Researcher: The binder covers a surface of strands and loops on a DUF6984 family protein from Sphingobacterium daejeonense.

The target, possibly a single domain, is: MENRNLNIQEVLFVESLLKDTVEWKKYILQLRTAKIIDLNVKYCLRFLLQEYNYNDIETFGSNMLQKQVIDLDSVPVLISLDLDRNGNLYELDVWKSDFSDISINIFDTKVVVVNRH

The starting 70-residue minibinder is: MLERELKRIVLKVLATNYGVDFENPENRKFLRTVVQRKAEQGLGVKIDDETIEEIIAEVLAEEELEERLQ

A model of the two together, with the target as the first chain:
Amino acid sequence: MENRNLNIQEVLFVESLLKDTVEWKKYILQLRTAKIIDLNVKYCLRFLLQEYNYNDIETFGSNMLQKQVIDLDSVPVLISLDLDRNGNLYELDVWKSDFSDISINIFDTKVVVVNRH
Amino acid sequence: MLERELKRIVLKVLATNYGVDFENPENRKFLRTVVQRKAEQGLGVKIDDETIEEIIAEVLAEEELEERLQ
């Protein structure tokens, strides 16, 4: 299975999430040189950073941010950007809270921030 | 390998639901449901409830121990 490059919509979307973070310069550099490990889940991106090789086994470390967007059926879609145990970009995780299909194009929509519970 | 991926899923759900008391039965059911659905979506397998609960209990115990050591 081949790793792929991020497309421009993916880059712009993730950068829009990063712009309000403290270490945004670090993460943007990681993002722009990373490849994607295909998880076969729509909108989910697992980052393979340039400085890692494919034998690296870094795992989830922490959640850096979480946002929501409301799908057309009024069900929230949760968006999380996570770091690995080294504090480097790890994964964009996107899932609809009732696990039904996502109707909107997440990467081409305005993200509405709603308090999570 | 399956165990590792399930633990990763549990950790992610816990990290995005900080402060939630997962000893509360309703919250525990939510956690089990999310972990199972994410596993089905991402791994393509259906995992029985007992296995899900065992992994959750193991992760919660590991997280509690790490907190005491800090």
């Amino acid at each position: 299975m081949e790793n792929r490059n991020l497309n421009i919509q993916e880059v712009l979307f993730v950068e829009s999430l990063l712009k309000d973070t403290v270490e945004w310069k670090k993460y943007i550099l990681q993002l722009r040189t990373a490849k994607i490990i295909d998880l076969n889940v729509k909108y989910c991106l697992r980052f393979l950073l340039q400085e890692y090789n494919y034998n690296d086994i870094e795992t989830f470390g922490s959640n850096m941010l979480q946002k929501q967007v409301i799908d057309l059926d009024s069900v929230p879609v949760l968006i999380s950007l996570d770091l690995d145990r080294n504090g480097n970009l790890y994964e964009l995780d996107v899932w609809k809270s009732d696990f039904s299909d996502i109707s909107i194009n997440i990467f081409d929509t305005k993200v509405v921030v709603v308090n999570r519970h | 390998m399956l165990e590792r991926e399930l633990k990763r899923i549990v950790l992610k759900v816990l990290a995005t639901n900080y402060g939630v008391d997962f000893e509360n039965p309703e919250n525990r059911k939510f956690l089990r449901t999310v972990v199972q659905r994410k596993a089905e979506q991402g791994l393509g397998v259906k995992i029985d409830d007992e296995t899900i609960e065992e992994i959750i209990a193991e992760v919660l115990a590991e997280e509690e121990l790490e907190e005491r050591l800090q």

What does that surface offer?

Modeller: The target presents aromatic Phe60, Trp95 and Phe99, acidic Glu91 and Asp93, basic Arg46, and polar Asn63 and Gln66. The binder's first two helices lie against them. Every structure and outcome here is a computer prediction of binding, not a measurement.

Researcher: The first round changes binder arginine 8 to glutamate, lysine 12 to asparagine, valine 34 to phenylalanine and lysine 38 to isoleucine. What happens?

Modeller: Arg8, Lys12 and Lys38 form salt bridges to the target's Glu91 and Asp93, while Val34 rests on its Trp95 and Phe99. The variant comes out behind in the prediction, with no reliable placement. Losing those positive charges may be responsible, but no substitution is isolated.

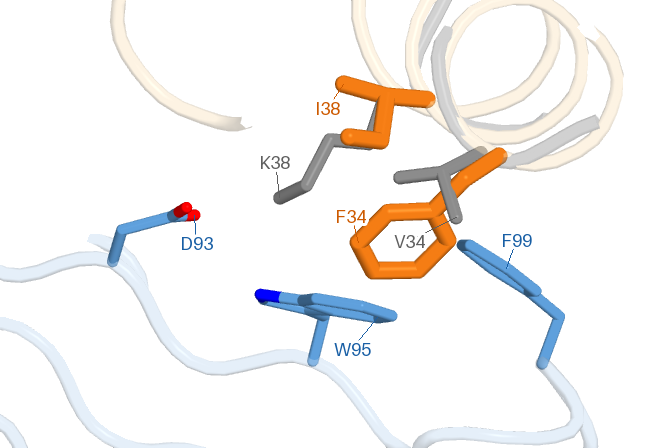
Valine 34 to phenylalanine and lysine 38 to isoleucine, overlaid on the earlier pose by target Asp93, Trp95 and Phe99, with old side chains gray, new ones orange and target residues blue. These views use one predicted model apiece and draw its polar contacts as dashes; the description keeps to bonds found in a majority of the models.

Researcher: What about arginine 8, valine 34 and arginine 37 each to isoleucine, with glutamine 41 to leucine?

Modeller: Arg8 pairs with target Glu91, Val34 and Arg37 lean on target Phe99, and Gln41 grazes target Val41. Predicted affinity decreases. The model settles on no pose, leaving the cause unclear.

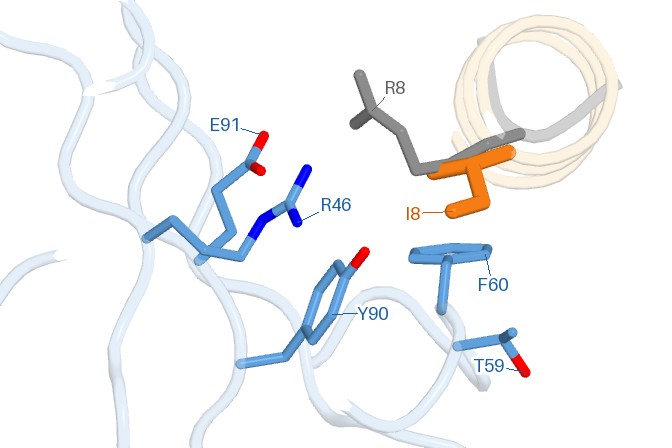
Arginine 8 to isoleucine near target Arg46, Phe60, Tyr90 and Glu91.

Researcher: And lysine 12 to alanine alone?

Modeller: Lys12 lies against target Phe60 and bridges to Glu91 and Asp93. The prediction is about level. However, the binder adopts a different pose, with Ala12 just brushing target Phe99, so this does not show that the original arrangement can spare the lysine. The starting design remains the incumbent, the best so far.

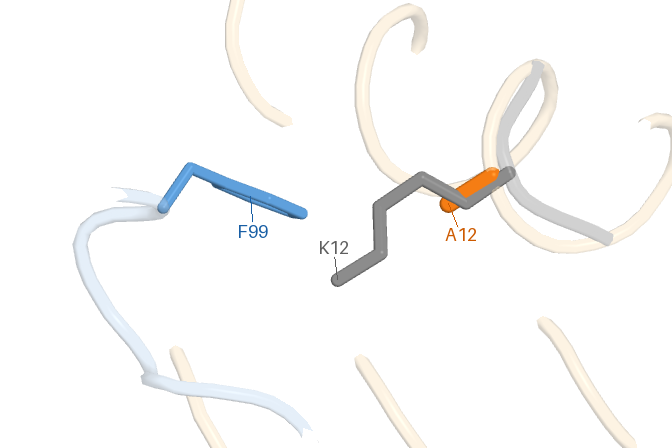
Lysine 12 to alanine near target Phe99, with the old binder overlaid on the new pose.

Researcher: Next come alanine 15 to valine, asparagine 17 to serine, valine 34 to glutamate and lysine 38 to glutamate.

Modeller: Ala15 sits on target Phe60, Asn17 skims target Arg116, and Val34 and Lys38 cover the target's Trp95 and Phe99. This variant is less likely to bind, by the model, and has no dependable pose. New acids near target Asp93 could be repelled, though the other substitutions may contribute.

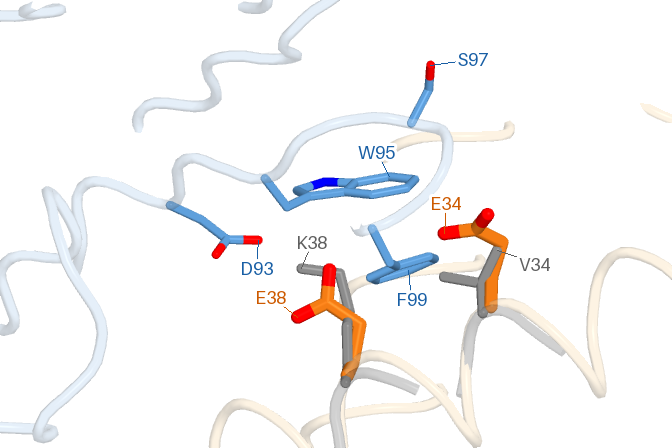
Lysine 38 to glutamate and valine 34 to glutamate, overlaid on the earlier pose by target Asp93, Trp95 and Phe99.

Researcher: How does lysine 38 to tryptophan fare?

Modeller: Lys38 lays its hydrocarbon stem on the target's Trp95 and Phe99 and pairs its charge with Asp93. Tryptophan is inferior by the score, and the placement becomes uncertain. It cannot make the salt bridge, and its ring may be too bulky.

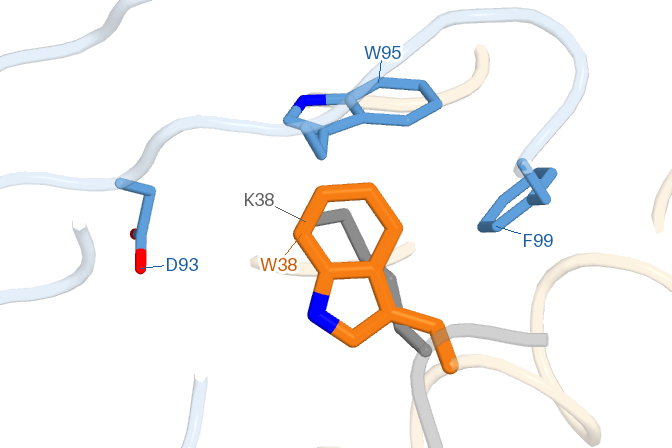
Lysine 38 to tryptophan beside target Asp93, Trp95 and Phe99.

Researcher: What does alanine 15 to lysine do?

Modeller: Ala15 holds its methyl group against target Phe60. The substitution is predicted to destabilize the complex. No convincing pose emerges, perhaps because a long, charged side chain cannot fit where the helix approaches that ring.

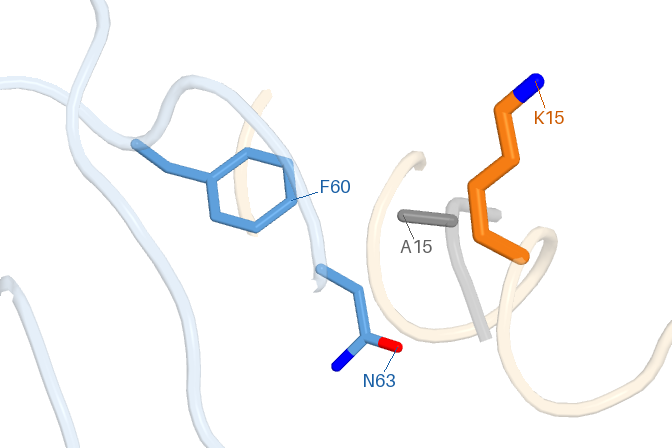
Alanine 15 to lysine near target Phe60 and Asn63.

Researcher: And threonine 16 to tyrosine?

Modeller: Thr16 touches the target's Asn63 and Gln66, with a backbone hydrogen bond to Arg116. Predicted affinity increases greatly, making this the incumbent. Tyr16 contacts the target's Asn63, Ser80, Asp82 and Asp93, hydrogen bonds to both aspartates, and makes a backbone hydrogen bond to Gln66. The ring probably fills space that threonine leaves empty while delivering a hydroxyl to the acids.

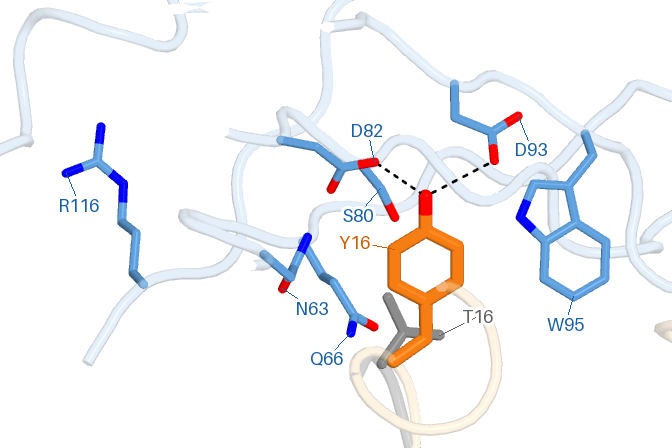
Threonine 16 to tyrosine among target Asn63, Gln66, Ser80, Asp82 and Asp93.

Researcher: Does glutamate 64 to lysine matter?

Modeller: Glu64, on the binder's third helix, has no lasting contact with the target. The score is essentially unchanged. Lysine makes no steady contact either, which probably explains the indifference, and it is not kept.

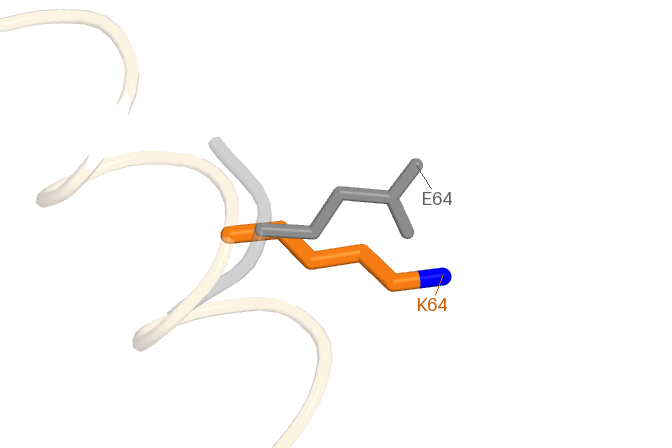
Glutamate 64 to lysine, with no target residue close enough to draw.

Researcher: What about glutamate 54 to alanine?

Modeller: Glu54 is also on the third helix, clear of the target. Predicted affinity holds steady. Alanine likewise stays out of the interface, and the incumbent stands.

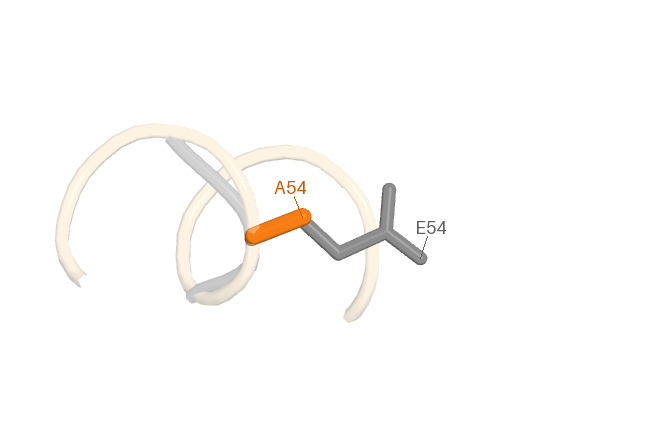
Glutamate 54 to alanine, with no target residue in range.

Researcher: The next round combines arginine 8 to isoleucine, glutamine 41 to arginine, glycine 42 to leucine and leucine 43 to glutamate.

Modeller: Arg8 bridges to target Glu91 but sits near the like charge of target Arg46. Gln41 and Gly42 graze target Val41, and Leu43 has no steady partner. The combination comes out ahead in the prediction and becomes the incumbent.

Binder Arg41 now rests on target Val41, bridges to Asp93 and hydrogen bonds to the Val94 backbone. Leu42 meets target Leu39, Ile8 makes only glancing contacts, and Glu43 has no steady ones. Binder Glu5 also pairs with target Arg46, though Lys12 now lies near that positive charge. Better charge matching and added hydrophobic contact could both help, but the credit cannot be divided.

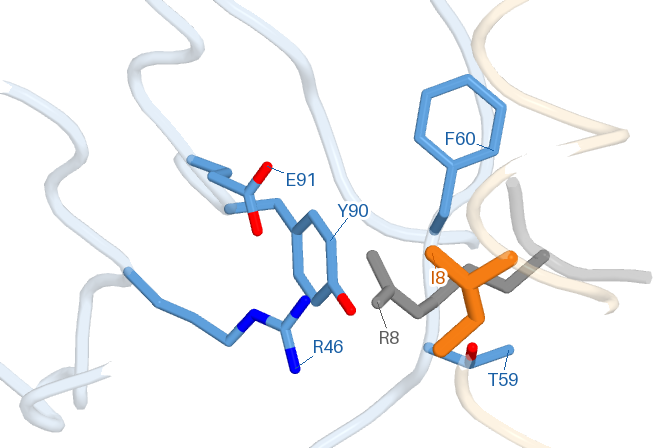
Arginine 8 to isoleucine beside target Arg46, Thr59, Phe60, Tyr90 and Glu91.

Researcher: From there, isoleucine 8 to tyrosine?

Modeller: Ile8 lightly touches the target's Arg46, Thr59, Phe60 and Tyr90. By the model, the tyrosine variant is less likely to bind. Its ring settles on target Thr59, and the contacts do not explain the setback.

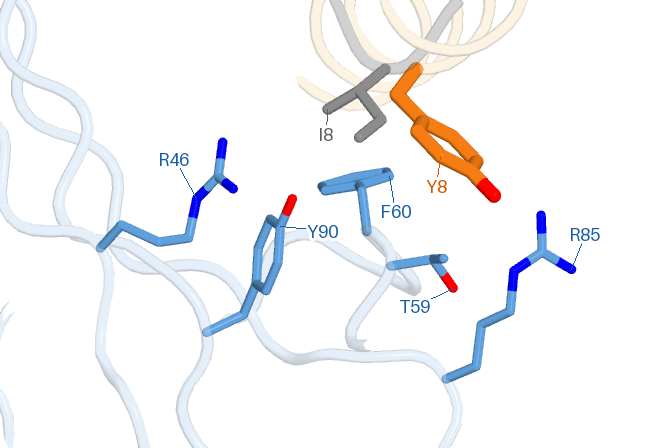
Isoleucine 8 to tyrosine near target Arg46, Thr59, Phe60 and Tyr90.

Researcher: And lysine 38 to leucine?

Modeller: Lys38 still spans the target's Asp93, Trp95 and Phe99. Predicted affinity decreases. Leucine keeps the aromatic contacts but loses the salt bridge, suggesting, as tryptophan does, that hydrophobic contact alone is insufficient here.

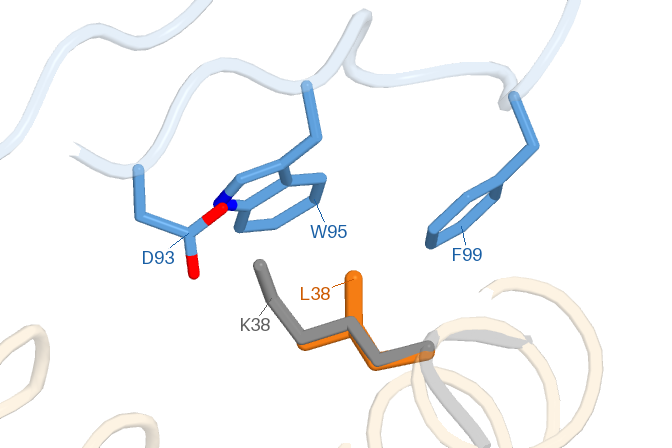
Lysine 38 to leucine by target Asp93, Trp95 and Phe99.

Researcher: How about glutamate 5 to alanine, isoleucine 8 to valine, alanine 15 to lysine and lysine 38 to glutamate?

Modeller: Glu5 pairs with target Arg46 and Lys38 with target Asp93, while Ile8 brushes target Phe60 and Ala15 rests on it. The variant comes out far behind in the prediction, without a trustworthy pose. Removing those salt bridges and crowding Phe60 are plausible causes that this round cannot separate.

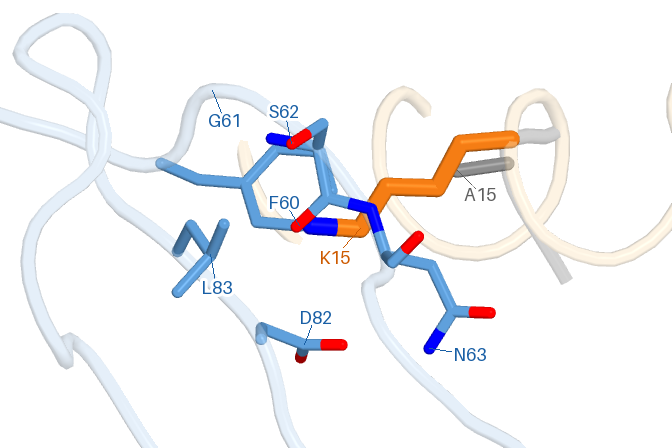
Alanine 15 to lysine, overlaid on the earlier pose near target Phe60, Asn63 and Asp82.

Researcher: What happens with glutamate 5 to isoleucine?

Modeller: Glu5 supplies the salt bridge to target Arg46. Isoleucine is predicted to destabilize the complex severely. It finds no steady partner, and binder Tyr16 stops packing against target Asp82. The charge pair may help position the whole first helix.

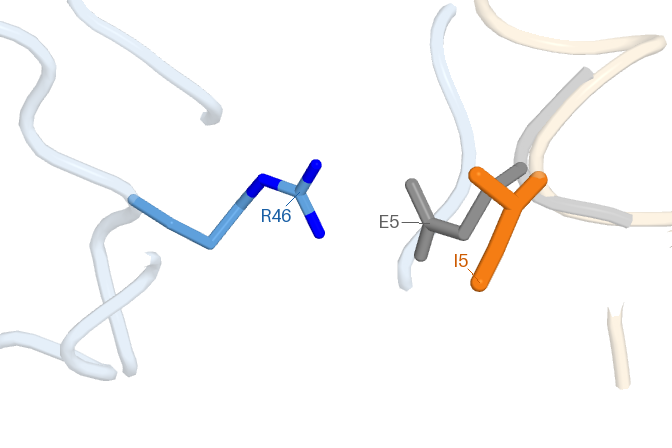
Glutamate 5 to isoleucine near target Arg46.

Researcher: And leucine 11 to arginine?

Modeller: Leu11 lies on target Phe60. Arginine is far superior by the score and joins the incumbent. It keeps that contact, despite approaching the like charge of target Arg85. Binder Tyr16 gains contact with target Trp95 as Val34 loses it, and Lys12 is no longer close to target Arg46. Arginine can interact favorably with aromatic rings, and the helix may sit better, but these contacts do not fully explain so large a gain.

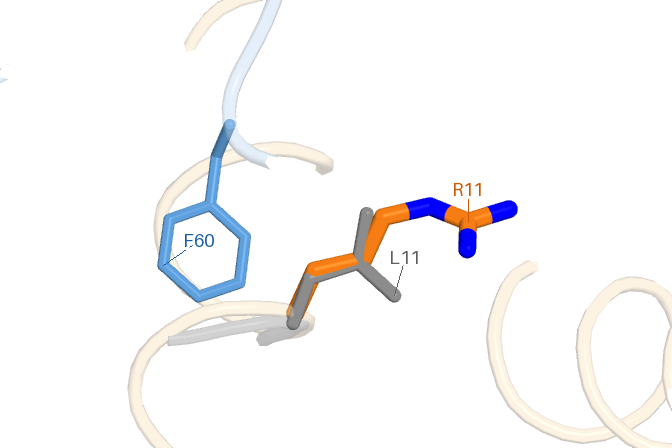
Leucine 11 to arginine against target Phe60.

Researcher: What about glutamate 5 to alanine by itself?

Modeller: Glu5 still pairs with target Arg46. Alanine comes out behind in the prediction. It has no lasting contact, and binder Arg41 loses its bridge to target Asp93, although Tyr16 gains packing there. With both alanine and isoleucine faring worse, the negative charge seems to be what matters.

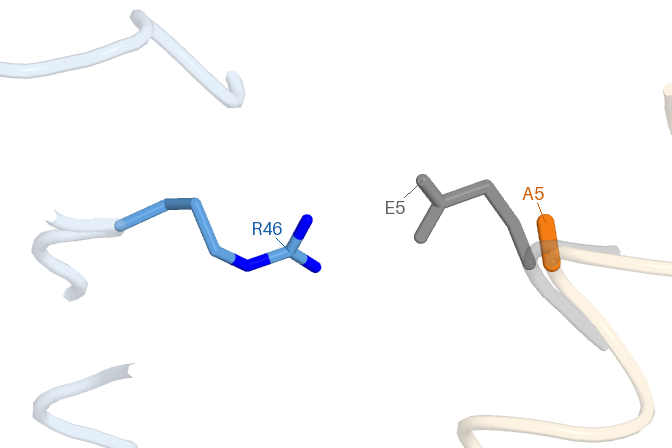
Glutamate 5 to alanine near target Arg46.

Researcher: Next are glutamate 5 to tyrosine, lysine 12 to methionine, tyrosine 16 to alanine and lysine 38 to arginine.

Modeller: Glu5, Lys12 and Lys38 all form salt bridges, and Tyr16 hydrogen bonds to the target's Asp82 and Asp93. Predicted affinity decreases sharply, and the model cannot place the binder with confidence. Several anchors probably go at once, so this says little about arginine at position 38.

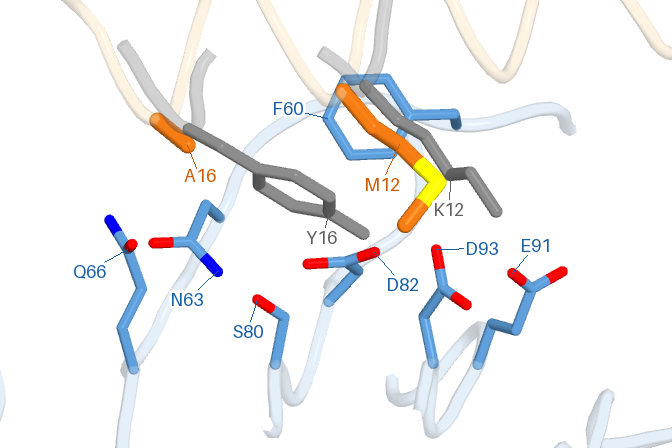
Tyrosine 16 to alanine and lysine 12 to methionine, overlaid on the earlier pose by target Phe60, Asp82, Glu91 and Asp93.

Researcher: And lysine 12 to glutamate?

Modeller: Lys12 touches target Phe60 and pairs with Glu91 and Asp93. The variant is much less likely to bind, by the model, and no reliable pose remains. Glutamate presumably turns attraction into repulsion, which would be harsher than simply removing the charge with alanine.

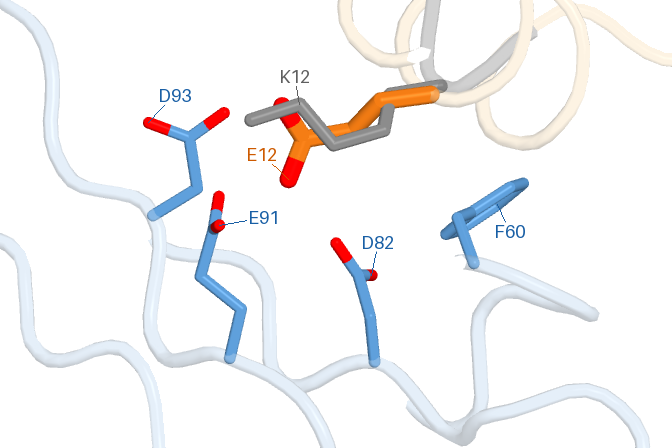
Lysine 12 to glutamate, overlaid on the earlier pose near target Phe60, Glu91 and Asp93.

Researcher: Which design is best overall?

Modeller: It carries Ile8, Arg11, Tyr16, Arg41, Leu42 and Glu43, and comes out far ahead of the start in the prediction, with a confidently modelled interface.

Its sequence is: MLERELKIIVRKVLAYNYGVDFENPENRKFLRTVVQRKAERLEGVKIDDETIEEIIAEVLAEEELEERLQ

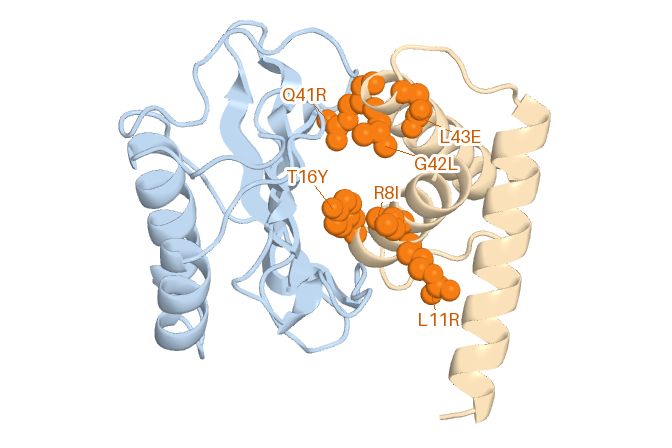
The final complex, with the target pale blue, the binder pale orange and side chains that differ from the start as orange spheres.

Researcher: So what does this target want from a binder?

Modeller: The predictions favor tyrosine at binder position 16, reaching the target's Asp82 and Asp93. They favor positive side chains around the target's Glu91 and Asp93, supplied by Lys12, Lys38 and Arg41, and a negative one, Glu5, facing target Arg46. Against target Phe60, they favor arginine at 11 and a small alanine at 15. Binder Val34, Arg37 and the stem of Lys38 cover target Phe99, and Leu42 covers target Leu39, though positions 34, 37, 41 and 42 are never tested singly.

The substitutions to avoid, by these predictions, are an acid at binder position 12, hydrophobic replacements for Glu5 or Lys38, lysine at 15 and tyrosine at 8. Changes at 54 and 64, away from the target, make little predicted difference.